Client: What is the target, and where is its site?

Consultant: It is a DUF3244 domain-containing protein from Bacteroidales. The modelled site lies across several strands and their adjoining loops.

Client: Here is the target sequence: MMCFQIYAESKPSSNKNEGQQQLIRIFTSNSNRPRCPGRHLTCMYAGDHVTIDLPESISFAEIDIKDNETSVVTGVITYSDPTMYFESLSGSYDIFVITHSLDGTEQQYTATLNF

And here is the starting design, a 70-residue helical minibinder: QQQQKKKGIAKLRRFMHDAFGLNPSEAELSEIYDEFMAPIAASKNPELQRKEWRRFFRYFLKKYKQQQQQ

Consultant: All structures and outcomes here are computed predictions, not measurements. The starting design has no reliably predicted position on the target.

Client: What happens with Asp18Asn and Ala19Arg in the binder's first helix, plus Arg50Tyr in its third?

Consultant: Predicted affinity decreases. Neither version docks convincingly, so contacts cannot explain the difference. The starting design stays.

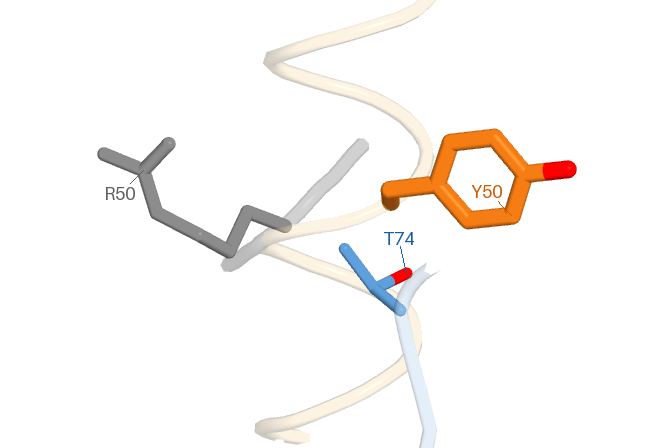
Arg50Tyr near target Thr74, with the old binder laid onto the new pose; close-ups show the old side chain in gray, the new in orange and target residues in blue. Here and below, any dashes link polar atoms that lie close in one sampled model; only those that persist from model to model count as bonds in the text.

Client: What about Phe60Met, in the binder's third helix?

Consultant: This candidate outperforms the start in silico and becomes the best design so far. The binder now has a credible placement, yet its Met60 makes no lasting contact with the target. Any benefit is probably indirect, perhaps through how the helices fit together.

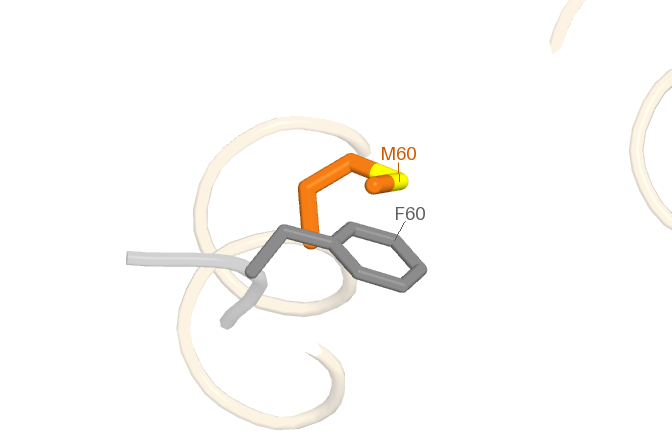
Binder replacement Phe60Met, with no target residue near enough to draw.

Client: Building on that, how do Ala19Pro in the first helix and Phe57Asp and Tyr64Leu in the third fare?

Consultant: Computed binding goes down sharply, and they are dropped. Binder Ala19 had touched target Phe60 and made a backbone hydrogen bond to target Ser59. Binder Phe57 lay against target Phe60, Glu62 and Val76, and binder Tyr64 against target Leu102. The placement is now uncertain. Proline can disrupt a helix and aspartate is costly to bury, but their effects cannot be separated here.

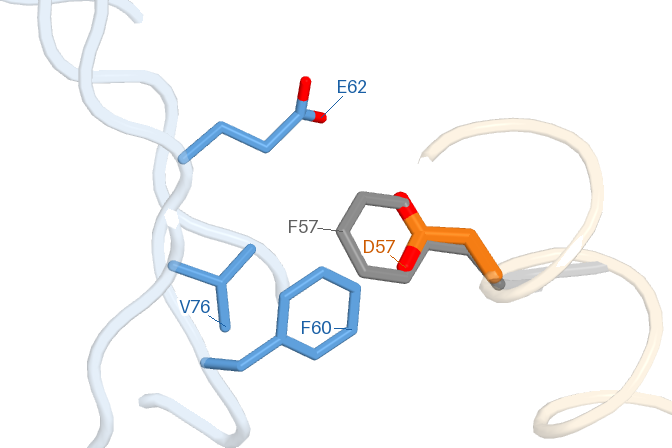
Phe57Asp, laid onto the earlier pose, with target Phe60, Glu62 and Val76.

Client: And Arg14Asn and Ala19Trp in the first helix, with Pro46Tyr in the third?

Consultant: That candidate is far inferior by the score and is set aside. Binder Arg14 had only grazed target Asp81, while binder Pro46 rested on target Ser71 and Val72. No dependable pose remains. Tryptophan may be too large for alanine's place beside target Phe60, though any of the three could contribute.

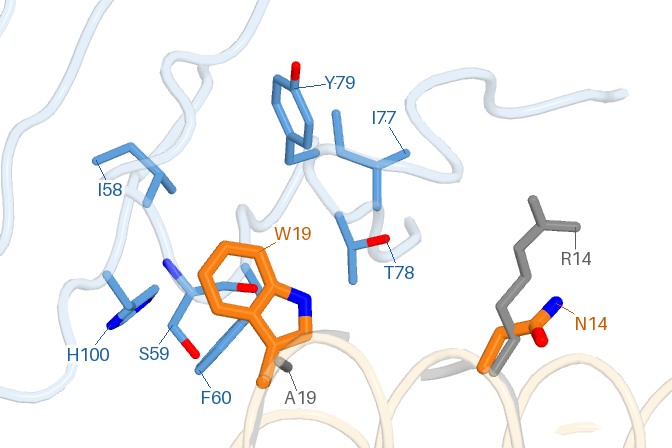
Ala19Trp and Arg14Asn, laid onto the earlier pose, with target residues including Ser59, Phe60 and Thr78.

Client: What do Arg54Leu, Phe57Tyr and Tyr64His do, all in the third helix?

Consultant: Predicted affinity falls steeply, so none is kept. Leucine cannot replace binder Arg54's salt bridge to target Glu62, and the other replacements add polarity where the binder met target Phe60, Val76 and Leu102. Either change might explain why the docking becomes unreliable.

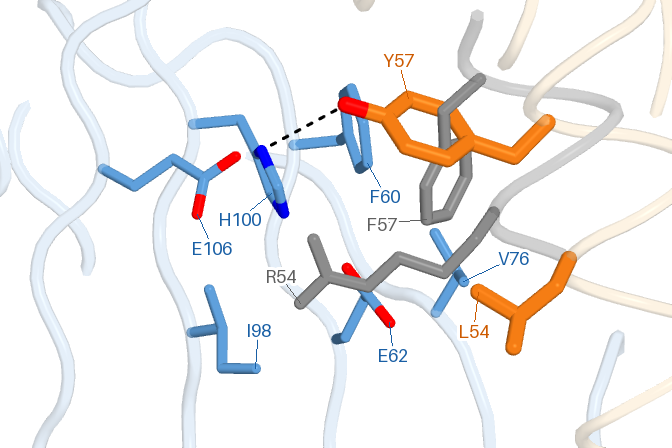
Phe57Tyr and Arg54Leu, with target residues including Phe60, Glu62 and Val76.

Client: How about Lys7Glu in the first helix?

Consultant: Computed binding is essentially unchanged, and lysine stays. Neither side chain steadily engages the target, which fits a charge reversal mattering so little.

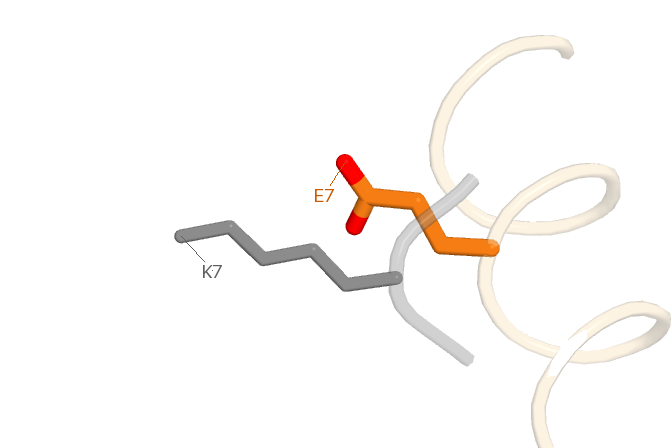
Lys7Glu, with no target residue within drawing range.

Client: And Phe57Leu alone, in the third helix?

Consultant: It underperforms in silico and is not adopted. Leucine still meets target Phe60 and Glu62 but loses phenylalanine's contact with target Val76. In this design, covering less of that hydrophobic patch seems costly.

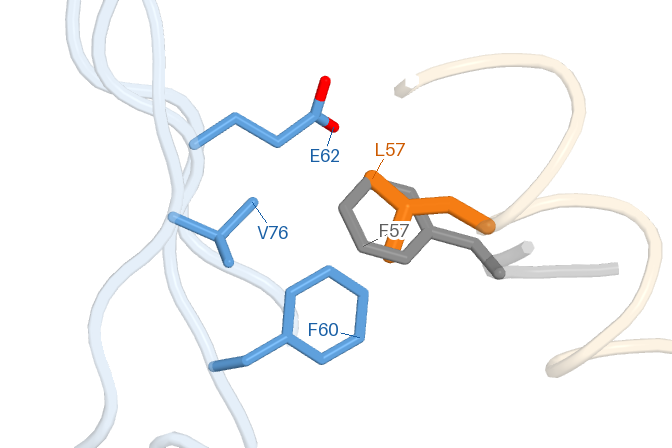
Phe57Leu beside target Phe60, Glu62 and Val76.

Client: What does Arg50Glu do, in the same helix?

Consultant: Predicted affinity decreases greatly, so arginine remains. Binder Arg50 had formed a salt bridge with target Asp64. Glutamate would put one negative charge opposite another, a likely reason the binder no longer settles into a clear position.

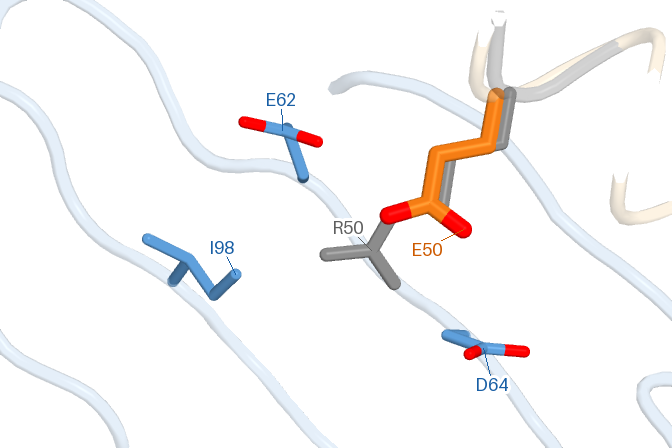
Arg50Glu, laid onto the earlier pose, with target Glu62, Asp64 and Ile98.

Client: What about Trp53Phe, Arg54Lys and Phe57Trp, also in the third helix?

Consultant: The candidate is inferior by the score and is discarded. Binder Trp53 had covered target Val76, alongside binder Phe57's packing and binder Arg54's bridge to target Glu62. Each replacement keeps its chemical class, yet the pose becomes doubtful, suggesting that shape and reach matter too.

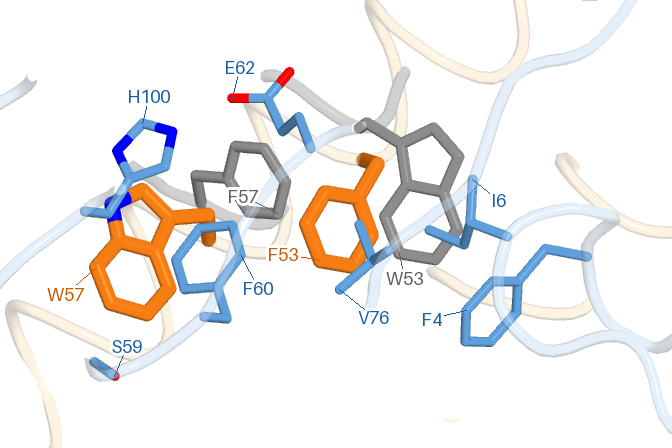
Phe57Trp and Trp53Phe, with target residues including Phe60, Glu62 and Val76.

Client: How do Ala41Tyr in the second helix and Arg50Lys in the third fare?

Consultant: Predicted affinity rises, and both join Phe60Met in the best design so far. Binder Lys50 keeps the salt bridge to target Asp64 and adds packing against target Thr74, despite lying near the target's positive Lys66. Binder position 41 has no persistent contact before or after. Lysine offers the more visible explanation, but neither replacement is tested alone.

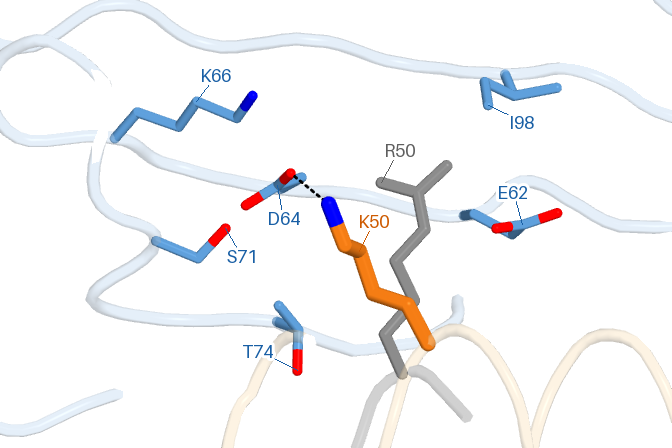
Arg50Lys among target residues including Asp64, Lys66 and Thr74.

Client: And Phe57Ile in the third helix?

Consultant: Computed binding goes up, and isoleucine is carried forward. Like phenylalanine, it touches target Phe60, Glu62 and Val76. Elsewhere, binder Arg14, Lys50 and Leu61 gain packing against target Asp81, Asp64 and Phe60, respectively. Binder Phe20 and Tyr64 leave target Leu102, and binder Pro46 leaves target Ser71. The compact, branched side chain may let its neighbours settle differently while still covering the patch.

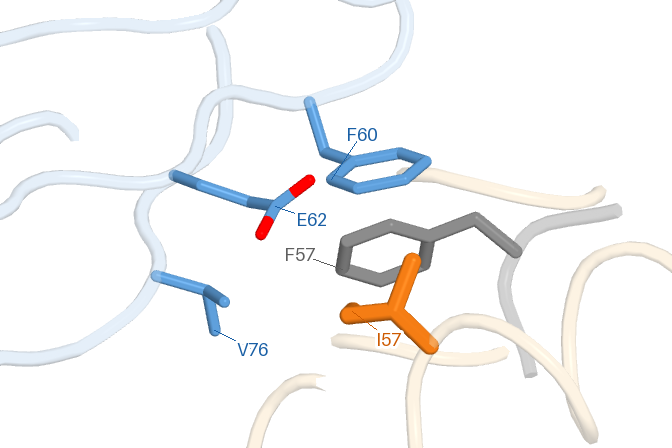
Phe57Ile beside target Phe60, Glu62 and Val76.

Client: What happens with Asp18Met in the first helix?

Consultant: Predicted affinity falls, so aspartate stays. Binder Asp18 rests against target Thr78 and hydrogen-bonds to target Ser80. Methionine touches both but loses the hydrogen bond, suggesting that this loop prefers a polar partner.

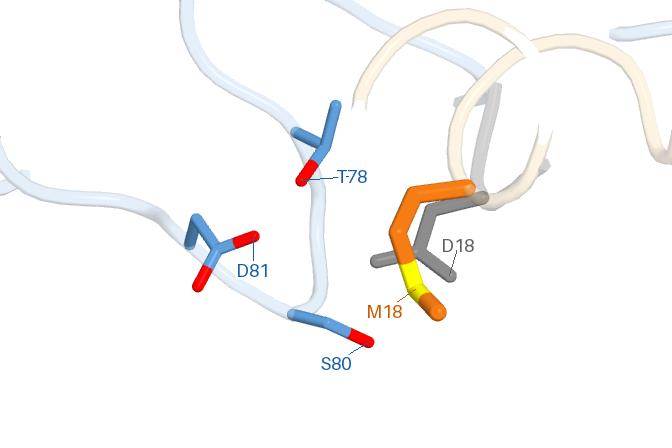
Asp18Met with target Thr78, Ser80 and Asp81.

Client: What about Ala19Leu in the first helix, with Glu47Phe and Leu61Phe in the third?

Consultant: This candidate underperforms badly in silico and is dropped. Binder Ala19 and Leu61 had both touched target Phe60, while binder Glu47 hydrogen-bonded to the backbone of target Ser71. No trustworthy placement survives. Crowding around target Phe60 and losing that polar link are both plausible causes.

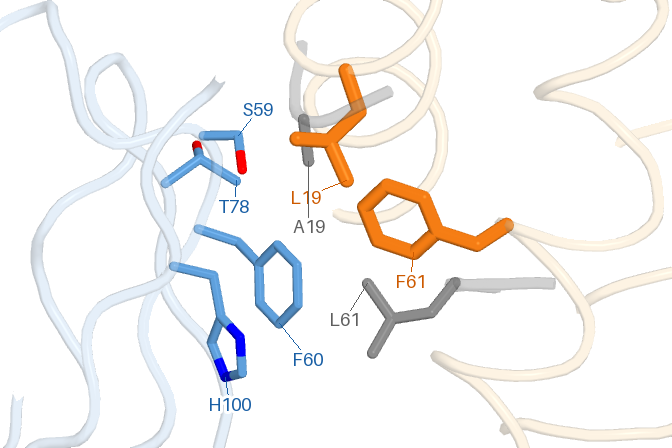
Ala19Leu and Leu61Phe with target Ser59, Phe60, Thr78 and His100.

Client: And Arg14Ala in the first helix with Ile57Glu in the third?

Consultant: Computed binding goes far down, and neither is kept. Binder Arg14 had hydrogen-bonded to the backbone of target Ser80 and leaned on target Asp81; alanine lacks that reach. Glutamate would replace isoleucine's hydrophobic packing with a negative charge beside target Glu62. Either could account for the pose becoming uncertain.

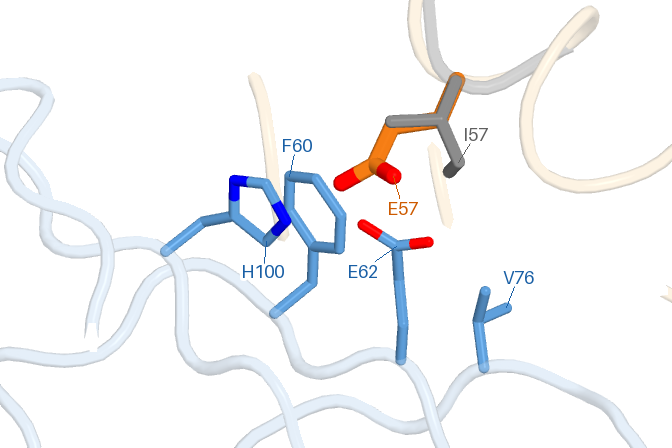
Ile57Glu, laid onto the earlier pose, with target Phe60, Glu62, Val76 and His100.

Client: What does Phe15Asn do in the first helix?

Consultant: Predicted affinity decreases sharply, so phenylalanine stays. Its ring spans target Phe60, Val76 and Thr78, whereas asparagine reaches only Thr78. The binder shifts, gaining contacts at target Ser71 and Leu102 but losing others, and those gains apparently cannot make up for the missing ring.

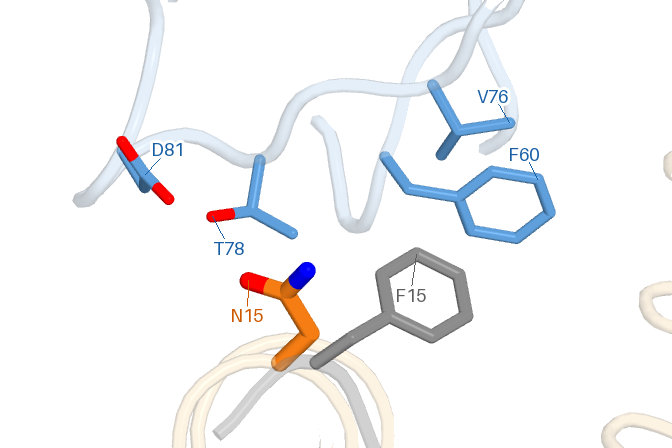
Phe15Asn with target Phe60, Val76, Thr78 and Asp81.

Client: And Phe15Gln at the same position?

Consultant: It too is far inferior by the score to the best design so far, and is set aside. Although longer than asparagine, glutamine likewise keeps only target Thr78 from the ring's partners. Together these single replacements suggest that target Phe60 and Val76 need a large nonpolar surface here.

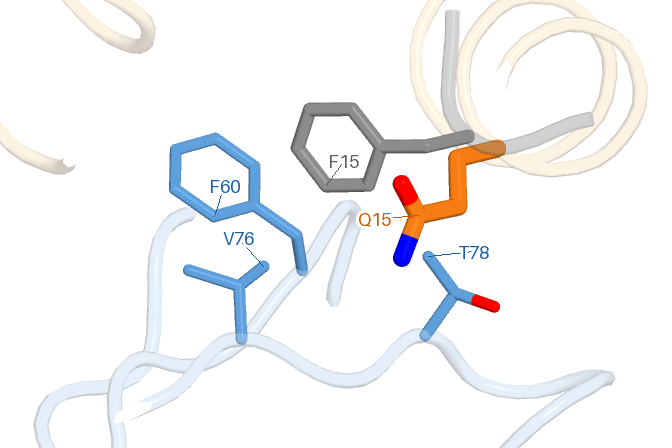
Phe15Gln with target Phe60, Val76 and Thr78.

Client: How do Gln4Leu and Asp18Thr in the first helix fare with Ile57Leu in the third?

Consultant: Predicted affinity increases, and all three are carried forward. Binder Thr18 preserves the packing on target Thr78 and the hydrogen bond to target Ser80, and also reaches target Tyr79. Its hydroxyl and methyl groups plausibly suit that mixed surface. Binder position 4 stays off the interface, and Leu57 again gives up target Val76.

The pose also moves. Binder Phe20 regains target Leu102, and binder Pro46 and Glu47 gain contacts with target Ser71, while binder Lys50, Trp53 and Leu61 lose some packing. No single replacement can take the credit, especially as leucine alone ranked below phenylalanine at binder position 57.

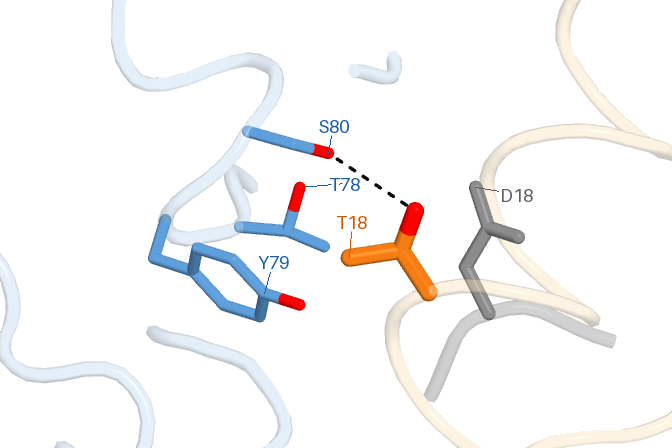
Asp18Thr with target Thr78, Tyr79 and Ser80.

Client: What about Met37Arg in the second helix?

Consultant: Computed binding holds about level, and methionine is retained. Neither residue is in sustained contact with the target. The pose shifts and binder Glu47 loses its packing against target Ser71, with no evident cost.

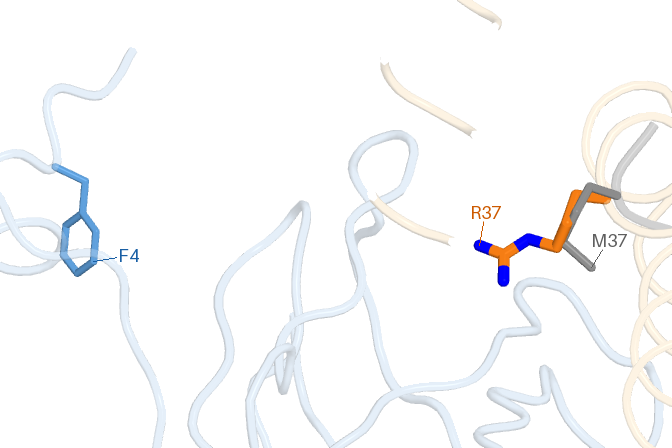
Met37Arg with target Phe4.

Client: Which design is best overall?

Consultant: The one carrying Gln4Leu, Asp18Thr, Ala41Tyr, Arg50Lys, Phe57Leu and Phe60Met. It far outperforms the start in silico, and its interface is confidently predicted.

Its sequence is: QQQLKKKGIAKLRRFMHTAFGLNPSEAELSEIYDEFMAPIYASKNPELQKKEWRRFLRYMLKKYKQQQQQ

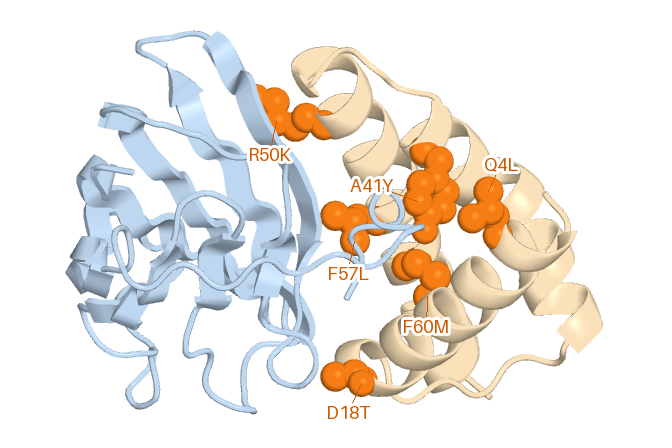
The final complex, with the target pale blue, the binder pale orange and side chains that differ from the start as orange spheres.

Client: So what does this target want from a binder?

Consultant: The predictions favor hydrophobic cover over target Phe60 and Val76. Binder Phe15 has the clearest support, with Trp53 and a nonpolar residue at 57 alongside it. At 57, isoleucine does best among the single replacements, although the best design has leucine. Binder position 19 seems to suit a small alanine, but its alternatives appear only in combinations.

Around that patch, they favor positive side chains at binder positions 50 and 54, facing target Asp64 and Glu62, and a compact hydrogen-bonding residue at 18 for target Ser80. In the final model, binder Arg14 also forms a salt bridge with target Asp81. Binder Phe20 and Tyr64 meet target Leu102, binder Tyr41 meets target Phe4, and binder Pro46, Glu47 and Gln49 line the target strand from Ser71 to Thr74, though none of these is tested alone.

The predictions argue against polar amides at binder position 15, a negative charge at 50 and giving up the hydrogen bond at 18. More tentatively, they also disfavor acidic residues at 57 and proline or bulky side chains at 19.